Q: The target is a secretion system C-terminal sorting domain-containing protein from Prevotellaceae.

Target sequence: MRMPSATQVAADYEDRVVTVGISRYTGNVQVYVYDANGIVVGYTVSSISGSGTVTLDTSNLPQGDYTLCIILDNATYSGEFLI

Starting minibinder sequence: DDIEYYYEVEKFTENGKTYYLVTLYAYDDDGNEEELGSLIIREKQFNFKVEVDGIIVDVDDPDGYNPIYKYLN

Structure prediction before any mutation:
Amino acid sequence: MRMPSATQVAADYEDRVVTVGISRYTGNVQVYVYDANGIVVGYTVSSISGSGTVTLDTSNLPQGDYTLCIILDNATYSGEFLI
Amino acid sequence: DDIEYYYEVEKFTENGKTYYLVTLYAYDDDGNEEELGSLIIREKQFNFKVEVDGIIVDVDDPDGYNPIYKYLN
Repeated sequence: MRMPSATQVAADYEDRVVTVGISRYTGNVQVYVYDANGIVVGYTVSSISGSGTVTLDTSNLPQGDYTLCIILDNATYSGEFLI
Repeated sequence: DDIEYYYEVEKFTENGKTYYLVTLYAYDDDGNEEELGSLIIREKQFNFKVEVDGIIVDVDDPDGYNPIYKYLN
């Protein structure tokens, strides 16, 4: 088994907060949350130097299906989750 | 030259929670392999699709086969 040597992204949802951890990356990160109709209901942008963490509060969103989208300079990570 | 993409999944437990470490690779027909990145997600929380440089990898079933997608557009 080989240790990762490229960018690592961690996504977690707990206590109505989306947390995105990023390692081995320098650049901008955009994080979107879309509702089931494709409407942006959460957005943040950060500048990461080496590693960092980005959070989005979802406390005021109703129960339902959502999409988390994490945009790096060279990659996009997206995933569906329930609130 | 065709580039093939795949991922590997490792399951691990930390603080009583189960996670998947997904590592994405590109493999060319000259035998070169490049690690594109990795993703850590908690079991049963996310259905993730990953796009790196226009390549989409669908990570729905970490106990299933390693699917490989080409970005066809």

All structures and changes in binding discussed here are computed predictions, with no measurements behind them.

What does L21->F/F46->G/K49->W do to the starting binder?

A: It is predicted to diminish binding, so the start remains the baseline. The binder's loop residue F46 nestles among target A11, D12, Y13, L68 and F81. Glycine gives up those contacts, and the pose shifts. Binder W49 trades a backbone hydrogen bond to target S78 for contact with G79, while F21 still only grazes target Q8. Losing the ring at 46 is the likeliest cause.

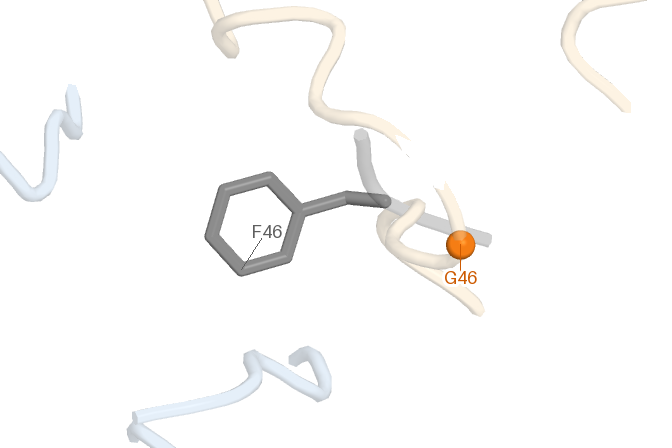
F46->G, with the old binder overlaid on the new pose; close-ups show old side chains in gray, new ones in orange and any target residues in blue. Throughout, dashed lines are the polar contacts of just the one model drawn; the text follows the consensus of the predictions, so the two can differ.

Q: How does G37->M/K49->T/E51->D fare?

A: The modelled interface improves, and this candidate becomes the baseline. On binder strand 4, T49 and D51 keep the backbone bonds to target S78 and T76. Binder M37 adds a light touch on target Y77, and F46 reaches target G79. Threonine's preference for strands may help, but no mutation can be credited alone.

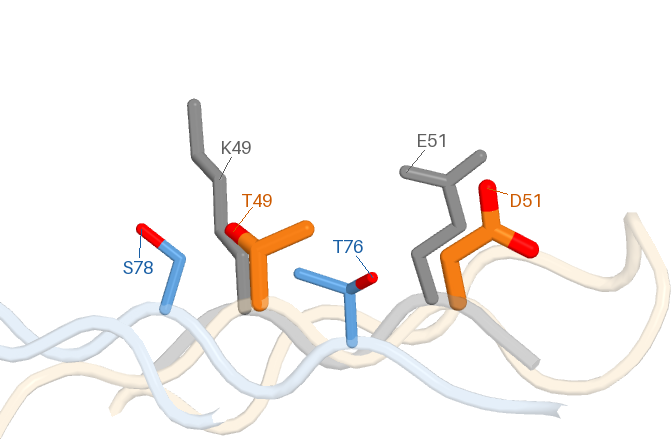
K49->T/E51->D beside target T76 and S78.

Q: What about E34->S/F46->A?

A: This candidate is predicted to bind more weakly and is dropped. Binder position 34 has no stable target contact either way. Alanine at 46 merely brushes target E80, vacating the ring's largely hydrophobic site. As with glycine, the neighboring Q45 and N47 lose hydrogen bonds to target Y13 and E80, suggesting that F46 anchors this loop.

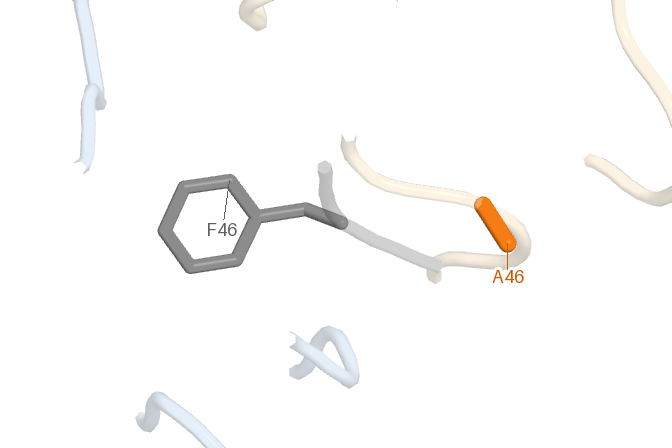
F46->A, with the old binder overlaid on the new pose.

Q: And E4->Y/L21->D/T49->N?

A: The combination is predicted to boost binding and is carried forward. Binder Y4 makes no lasting target contact, D21 grazes target Q8 as leucine does, and N49 retains the backbone bond to target S78. Binder E35 gains further hydrogen bonding to the backbone of target S5, but the mutated residues' own contacts do not explain the gain.

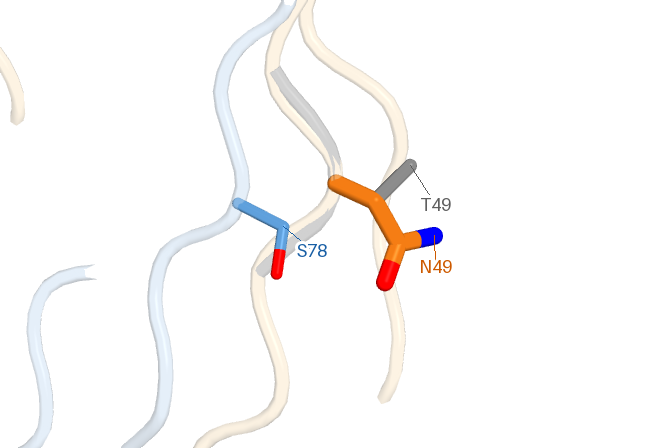
T49->N beside target S78.

Q: What happens with N49->T/K70->I?

A: Predicted binding tightens, and both mutations join the baseline. The restored binder T49 makes the same backbone bond to target S78, and binder position 70, on strand 6, has no steady target contact before or after. Isoleucine might suit that strand better than lysine, though the contacts leave the reason open.

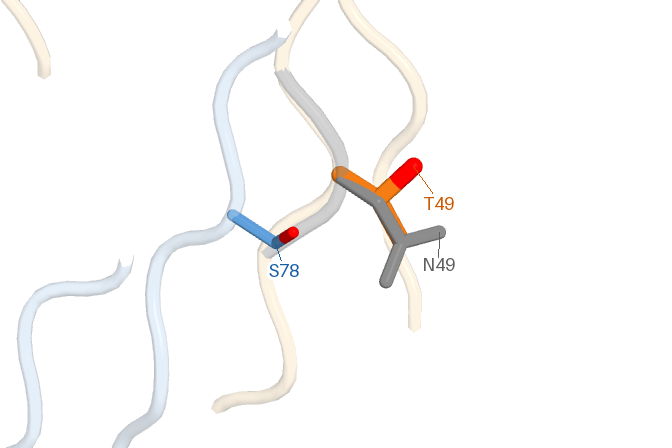
N49->T next to target S78.

Q: How does I40->L/F46->M/F48->M compare?

A: The modelled interface deteriorates, so the baseline stands. Binder F48, on strand 4, lies against target A11, I70, Y77, S78 and G79; methionine keeps only Y77 and S78. Binder M46 loses target G79, and L40 loses target Q8. Flexible methionines probably fill this surface less well than broad aromatic rings.

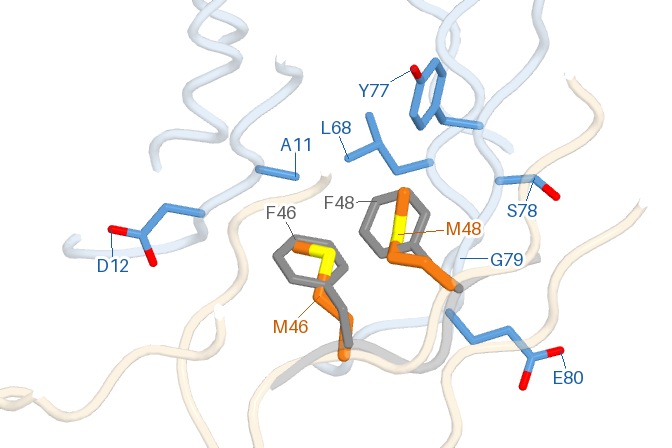
F46->M/F48->M among target A11, D12, L68 and Y77 through E80.

Q: What comes of E35->L/F48->V/T49->E?

A: The candidate is predicted to bind far more weakly and is discarded. Binder L35 cannot make glutamate's side-chain hydrogen bond to the backbone of target S5. V48 only skims target S78 and G79, and binder positions 49 and 51 lose their backbone bonds to target S78 and T76. Strand 4 seems to loosen, perhaps for want of the large ring at 48.

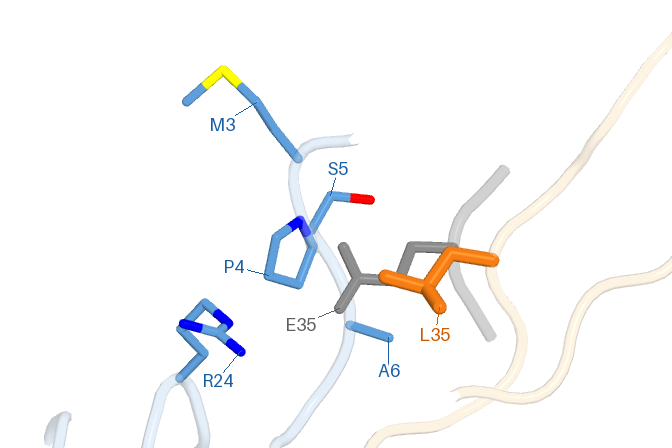
E35->L near target M3 through A6 and R24.

Q: And E8->D/E35->F/I40->L?

A: These are predicted to diminish binding, and none is kept. The shorter D8, on binder strand 1, loses the salt bridge to target R2. Binder F35 rests against target P4 and A6 but forfeits the bond to S5. Since L40 preserves isoleucine's contacts here, the lost polar interactions are the more plausible cause.

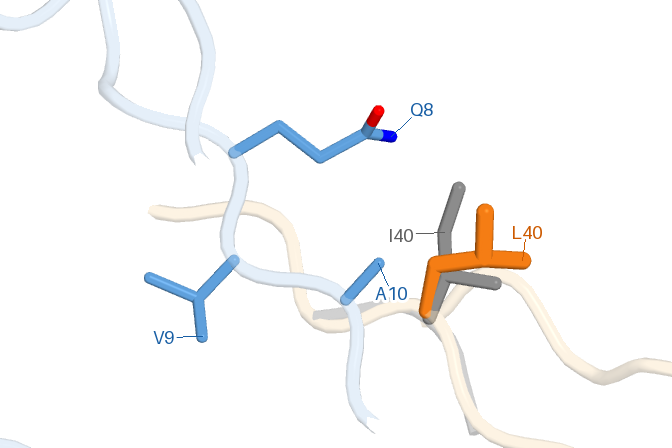
I40->L beside target Q8, V9 and A10.

Q: What does K17->V/S38->R/L39->A do?

A: Predicted binding falls sharply, leaving the baseline in place. No reliable pose emerges, so only the old contacts offer clues. Binder K17 forms a salt bridge with target E14. On binder strand 3, S38 hydrogen-bonds to target T7, Q8 and V9, and L39 leans on target V9 and Y77. Lost charge pairing, crowding by arginine and reduced hydrophobic cover could each contribute.

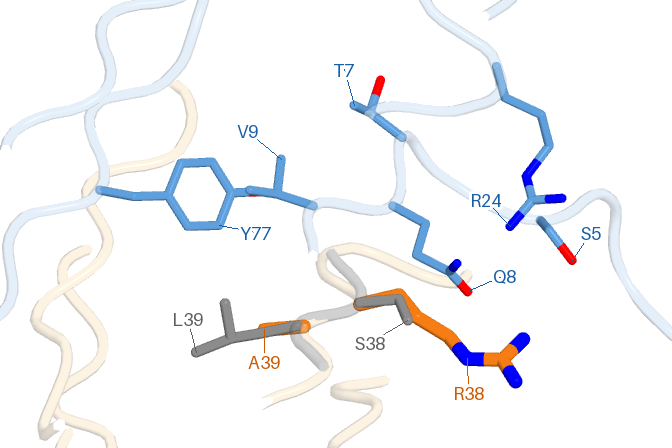
S38->R/L39->A with target S5, T7, Q8, V9, R24 and Y77.

Q: How about E35->D/R42->V/Q45->V?

A: The modelled interface deteriorates greatly, and the candidate is set aside. Binder R42 forms salt bridges with target D12 and E14, and both it and Q45 hydrogen-bond to the backbone of target Y13. Valine side chains can do neither. Binder D35 bonds to target S5 and A6, and K17 picks up target D12, but these gains apparently cannot compensate.

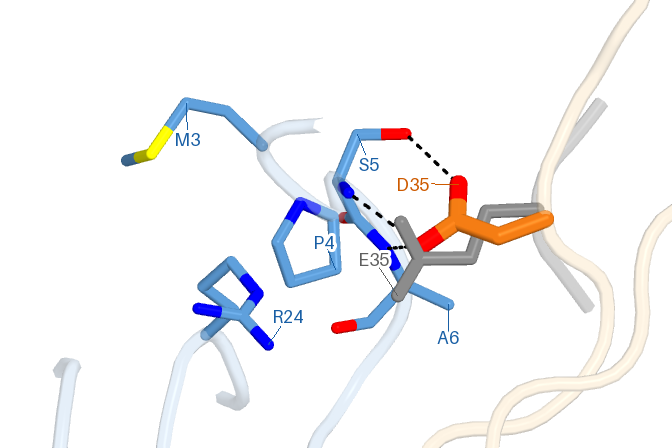
E35->D near target M3 through A6 and R24.

Q: What is the result of Y25->W/E35->V/F46->N?

A: Much weaker binding is predicted, so the baseline holds. Binder W25, on strand 2, loses tyrosine's contact with target R2, and V35 loses the bond to target S5. The polar N46 bonds to the backbone of target E80 while abandoning A11, L68 and F81, probably a poor exchange for a buried ring.

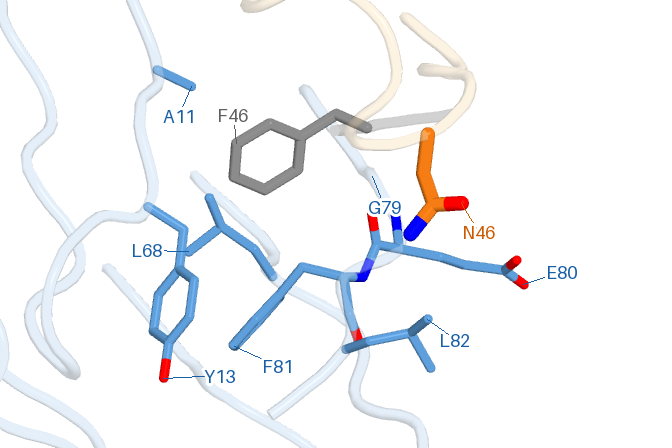
F46->N with target A11, Y13, L68 and G79 through L82.

Q: And D21->L/D51->E/I70->K?

A: Restoring these starting residues is predicted to diminish binding greatly, so the baseline keeps D21, D51 and I70. The contacts hardly explain it: binder L21 still grazes target Q8, E51 keeps the backbone bond to target T76, and K70 has no steady target partner. Elsewhere, binder S38 loses some packing against target Q8.

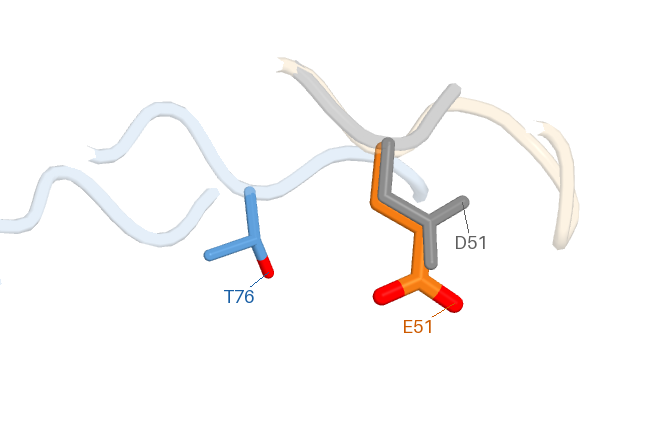
D51->E beside target T76.

Q: Where does D21->G/E33->F/L39->I lead?

A: To weaker predicted binding, with no change of baseline. Binder F33, on strand 3, gives up glutamate's salt bridge to target R2, and G21 loses the slight contact with target Q8. Binder I39 only brushes target V9 and Y77, where leucine sits snugly, hinting that shape matters there as well as hydrophobicity.

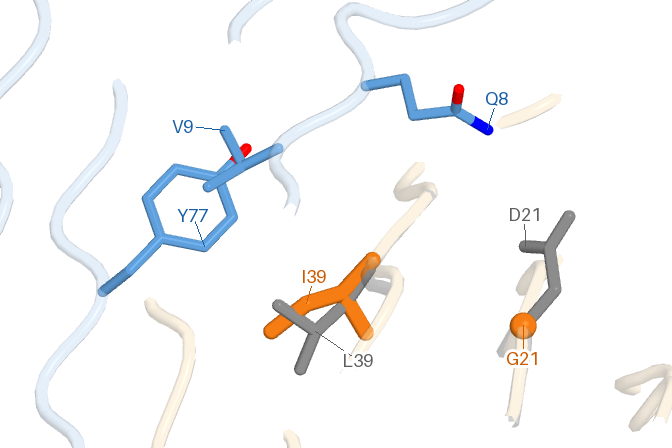
D21->G/L39->I with target Q8, V9 and Y77.

Q: What about L39->M/I40->L/V50->L?

A: The modelled interface deteriorates markedly, and these are rejected. Binder M39 keeps target Y77 but loses V9, while L40 slips off target Q8. Binder L50 still meets target Y77, yet nearby V52 loses target A75. Even swaps among hydrophobic residues seem able to upset this close fit when combined.

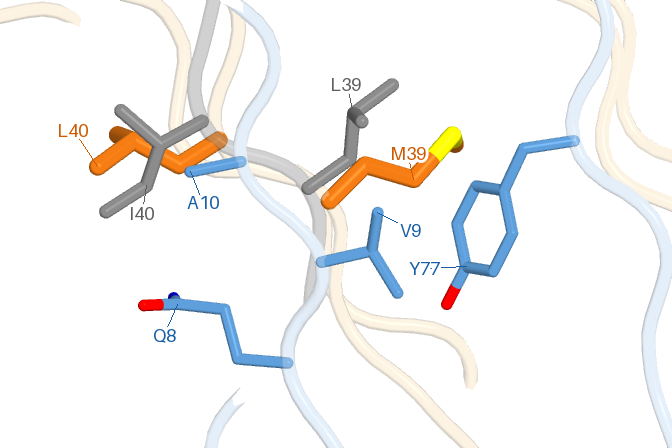
L39->M/I40->L against target Q8, V9, A10 and Y77.

Q: How does E8->W/R42->K/N47->Y turn out?

A: It is predicted to bind more weakly and is not adopted. Binder W8 loses the salt bridge to target R2. K42 preserves the bridges to target D12 and E14 but lacks arginine's hydrogen bond to the Y13 backbone, so charge alone may not suffice. Binder Y47 retains the backbone bond to target E80.

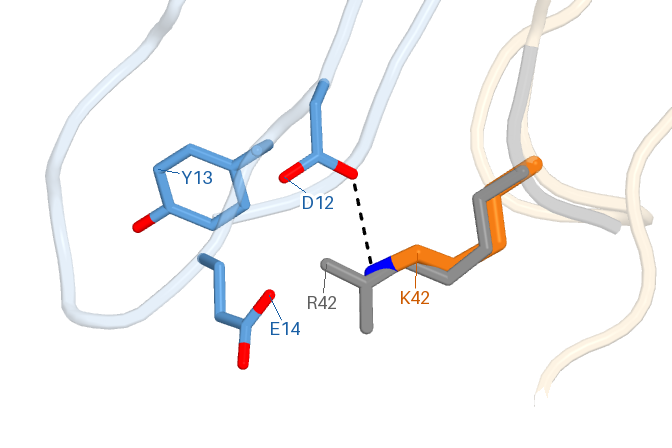
R42->K beside target D12, Y13 and E14.

Q: And E35->D/L39->K/F48->L?

A: This set is predicted to diminish binding severely, and the baseline stays. The binder cannot be placed with confidence, so its new contacts are unknown. Lysine would put a charge where binder L39 meets target V9 and Y77, and leucine at 48 removes the ring spanning target A11, I70 and Y77. Both plausibly harm the hydrophobic center, though an effect of D35 cannot be excluded.

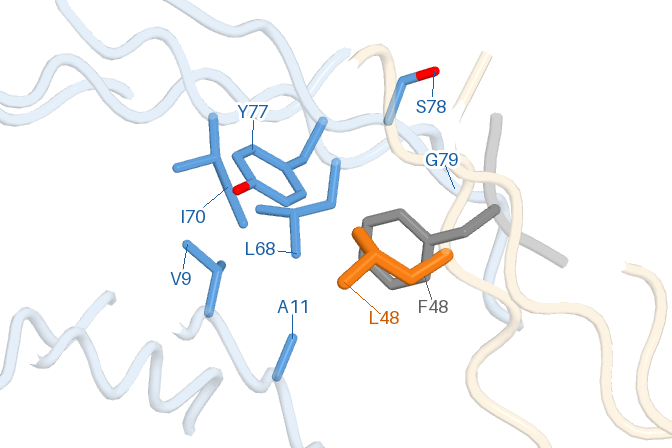
F48->L with target V9, A11, L68, I70 and Y77 through G79.

Q: What does P62->Q/L72->K change?

A: Predicted binding is about the same, and the baseline is retained. Binder Q62, in a loop, gains only glancing contact with target E80, F81 and L82, and position 72 has no stable target contact either way. Binder L39 and F48 lose touch with target V9 and I70 respectively, without a clear net cost.

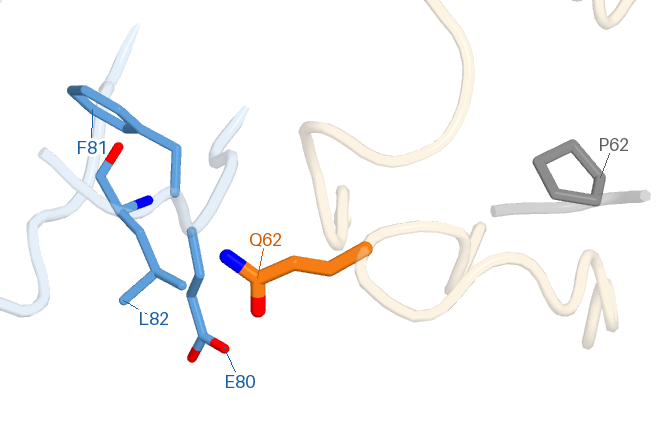
P62->Q near target E80, F81 and L82, with the old binder overlaid on the new pose.

Q: How does I40->V/F46->L/V50->A fare?

A: It is predicted to bind much more weakly and is not kept. Binder V40 and A50 retain their target partners with smaller side chains. L46 settles against target E80 and F81, leaving A11, D12, L68 and G79. Leucine probably cannot fill the ring's site, although lost bulk at 40 and 50 may also matter.

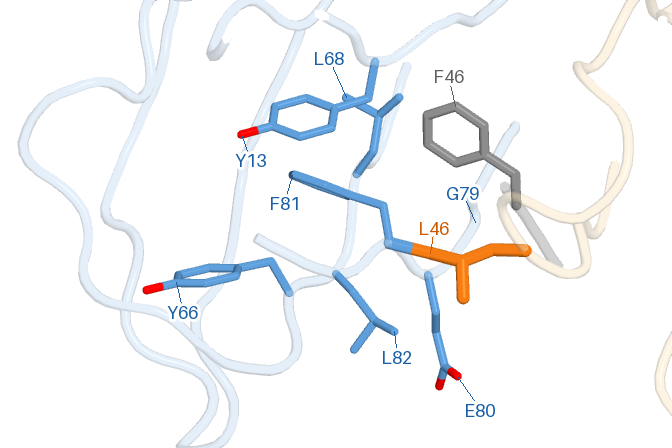
F46->L among target Y13, Y66, L68 and G79 through L82.

Q: Which design comes out best overall?

A: The baseline carrying E4->Y/L21->D/G37->M/K49->T/E51->D/K70->I. It is predicted to bind far more tightly than the start, with a confidently modelled interface.

Its sequence: DDIYYYYEVEKFTENGKTYYDVTLYAYDDDGNEEELMSLIIREKQFNFTVDVDGIIVDVDDPDGYNPIYIYLN

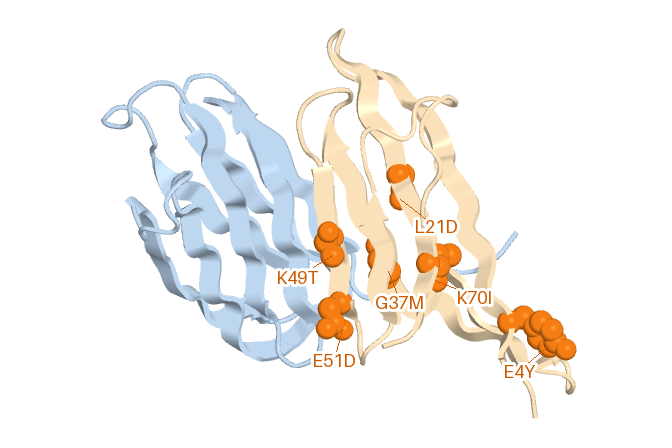
The final complex, with the target pale blue, the binder pale orange and side chains that differ from the start as orange spheres.

Q: What does this target want from a binder?

A: The predictions favor backbone pairing along two edges: binder strand 3 with target T7 through A11, and binder residues 47 through 53 with target N74 through E80. Between them, they favor aromatic F46 and F48, supported by aliphatic L39, I40, V50 and V52. Around the rim, they favor binder E8 and E33 facing target R2, E35 bonding to target S5, a small polar S38 beside target Q8, and basic K17 and R42 near the acidic patch of target D12 and E14.

The predicted gains leave all those side chains intact and arise at peripheral or backbone-bonded positions, for reasons the contacts do not settle. Because mutations come in groups, individual preferences remain inferences, but the predictions argue against shrinking the two rings, reshaping or charging L39, and replacing the rim's charged residues with hydrophobic ones.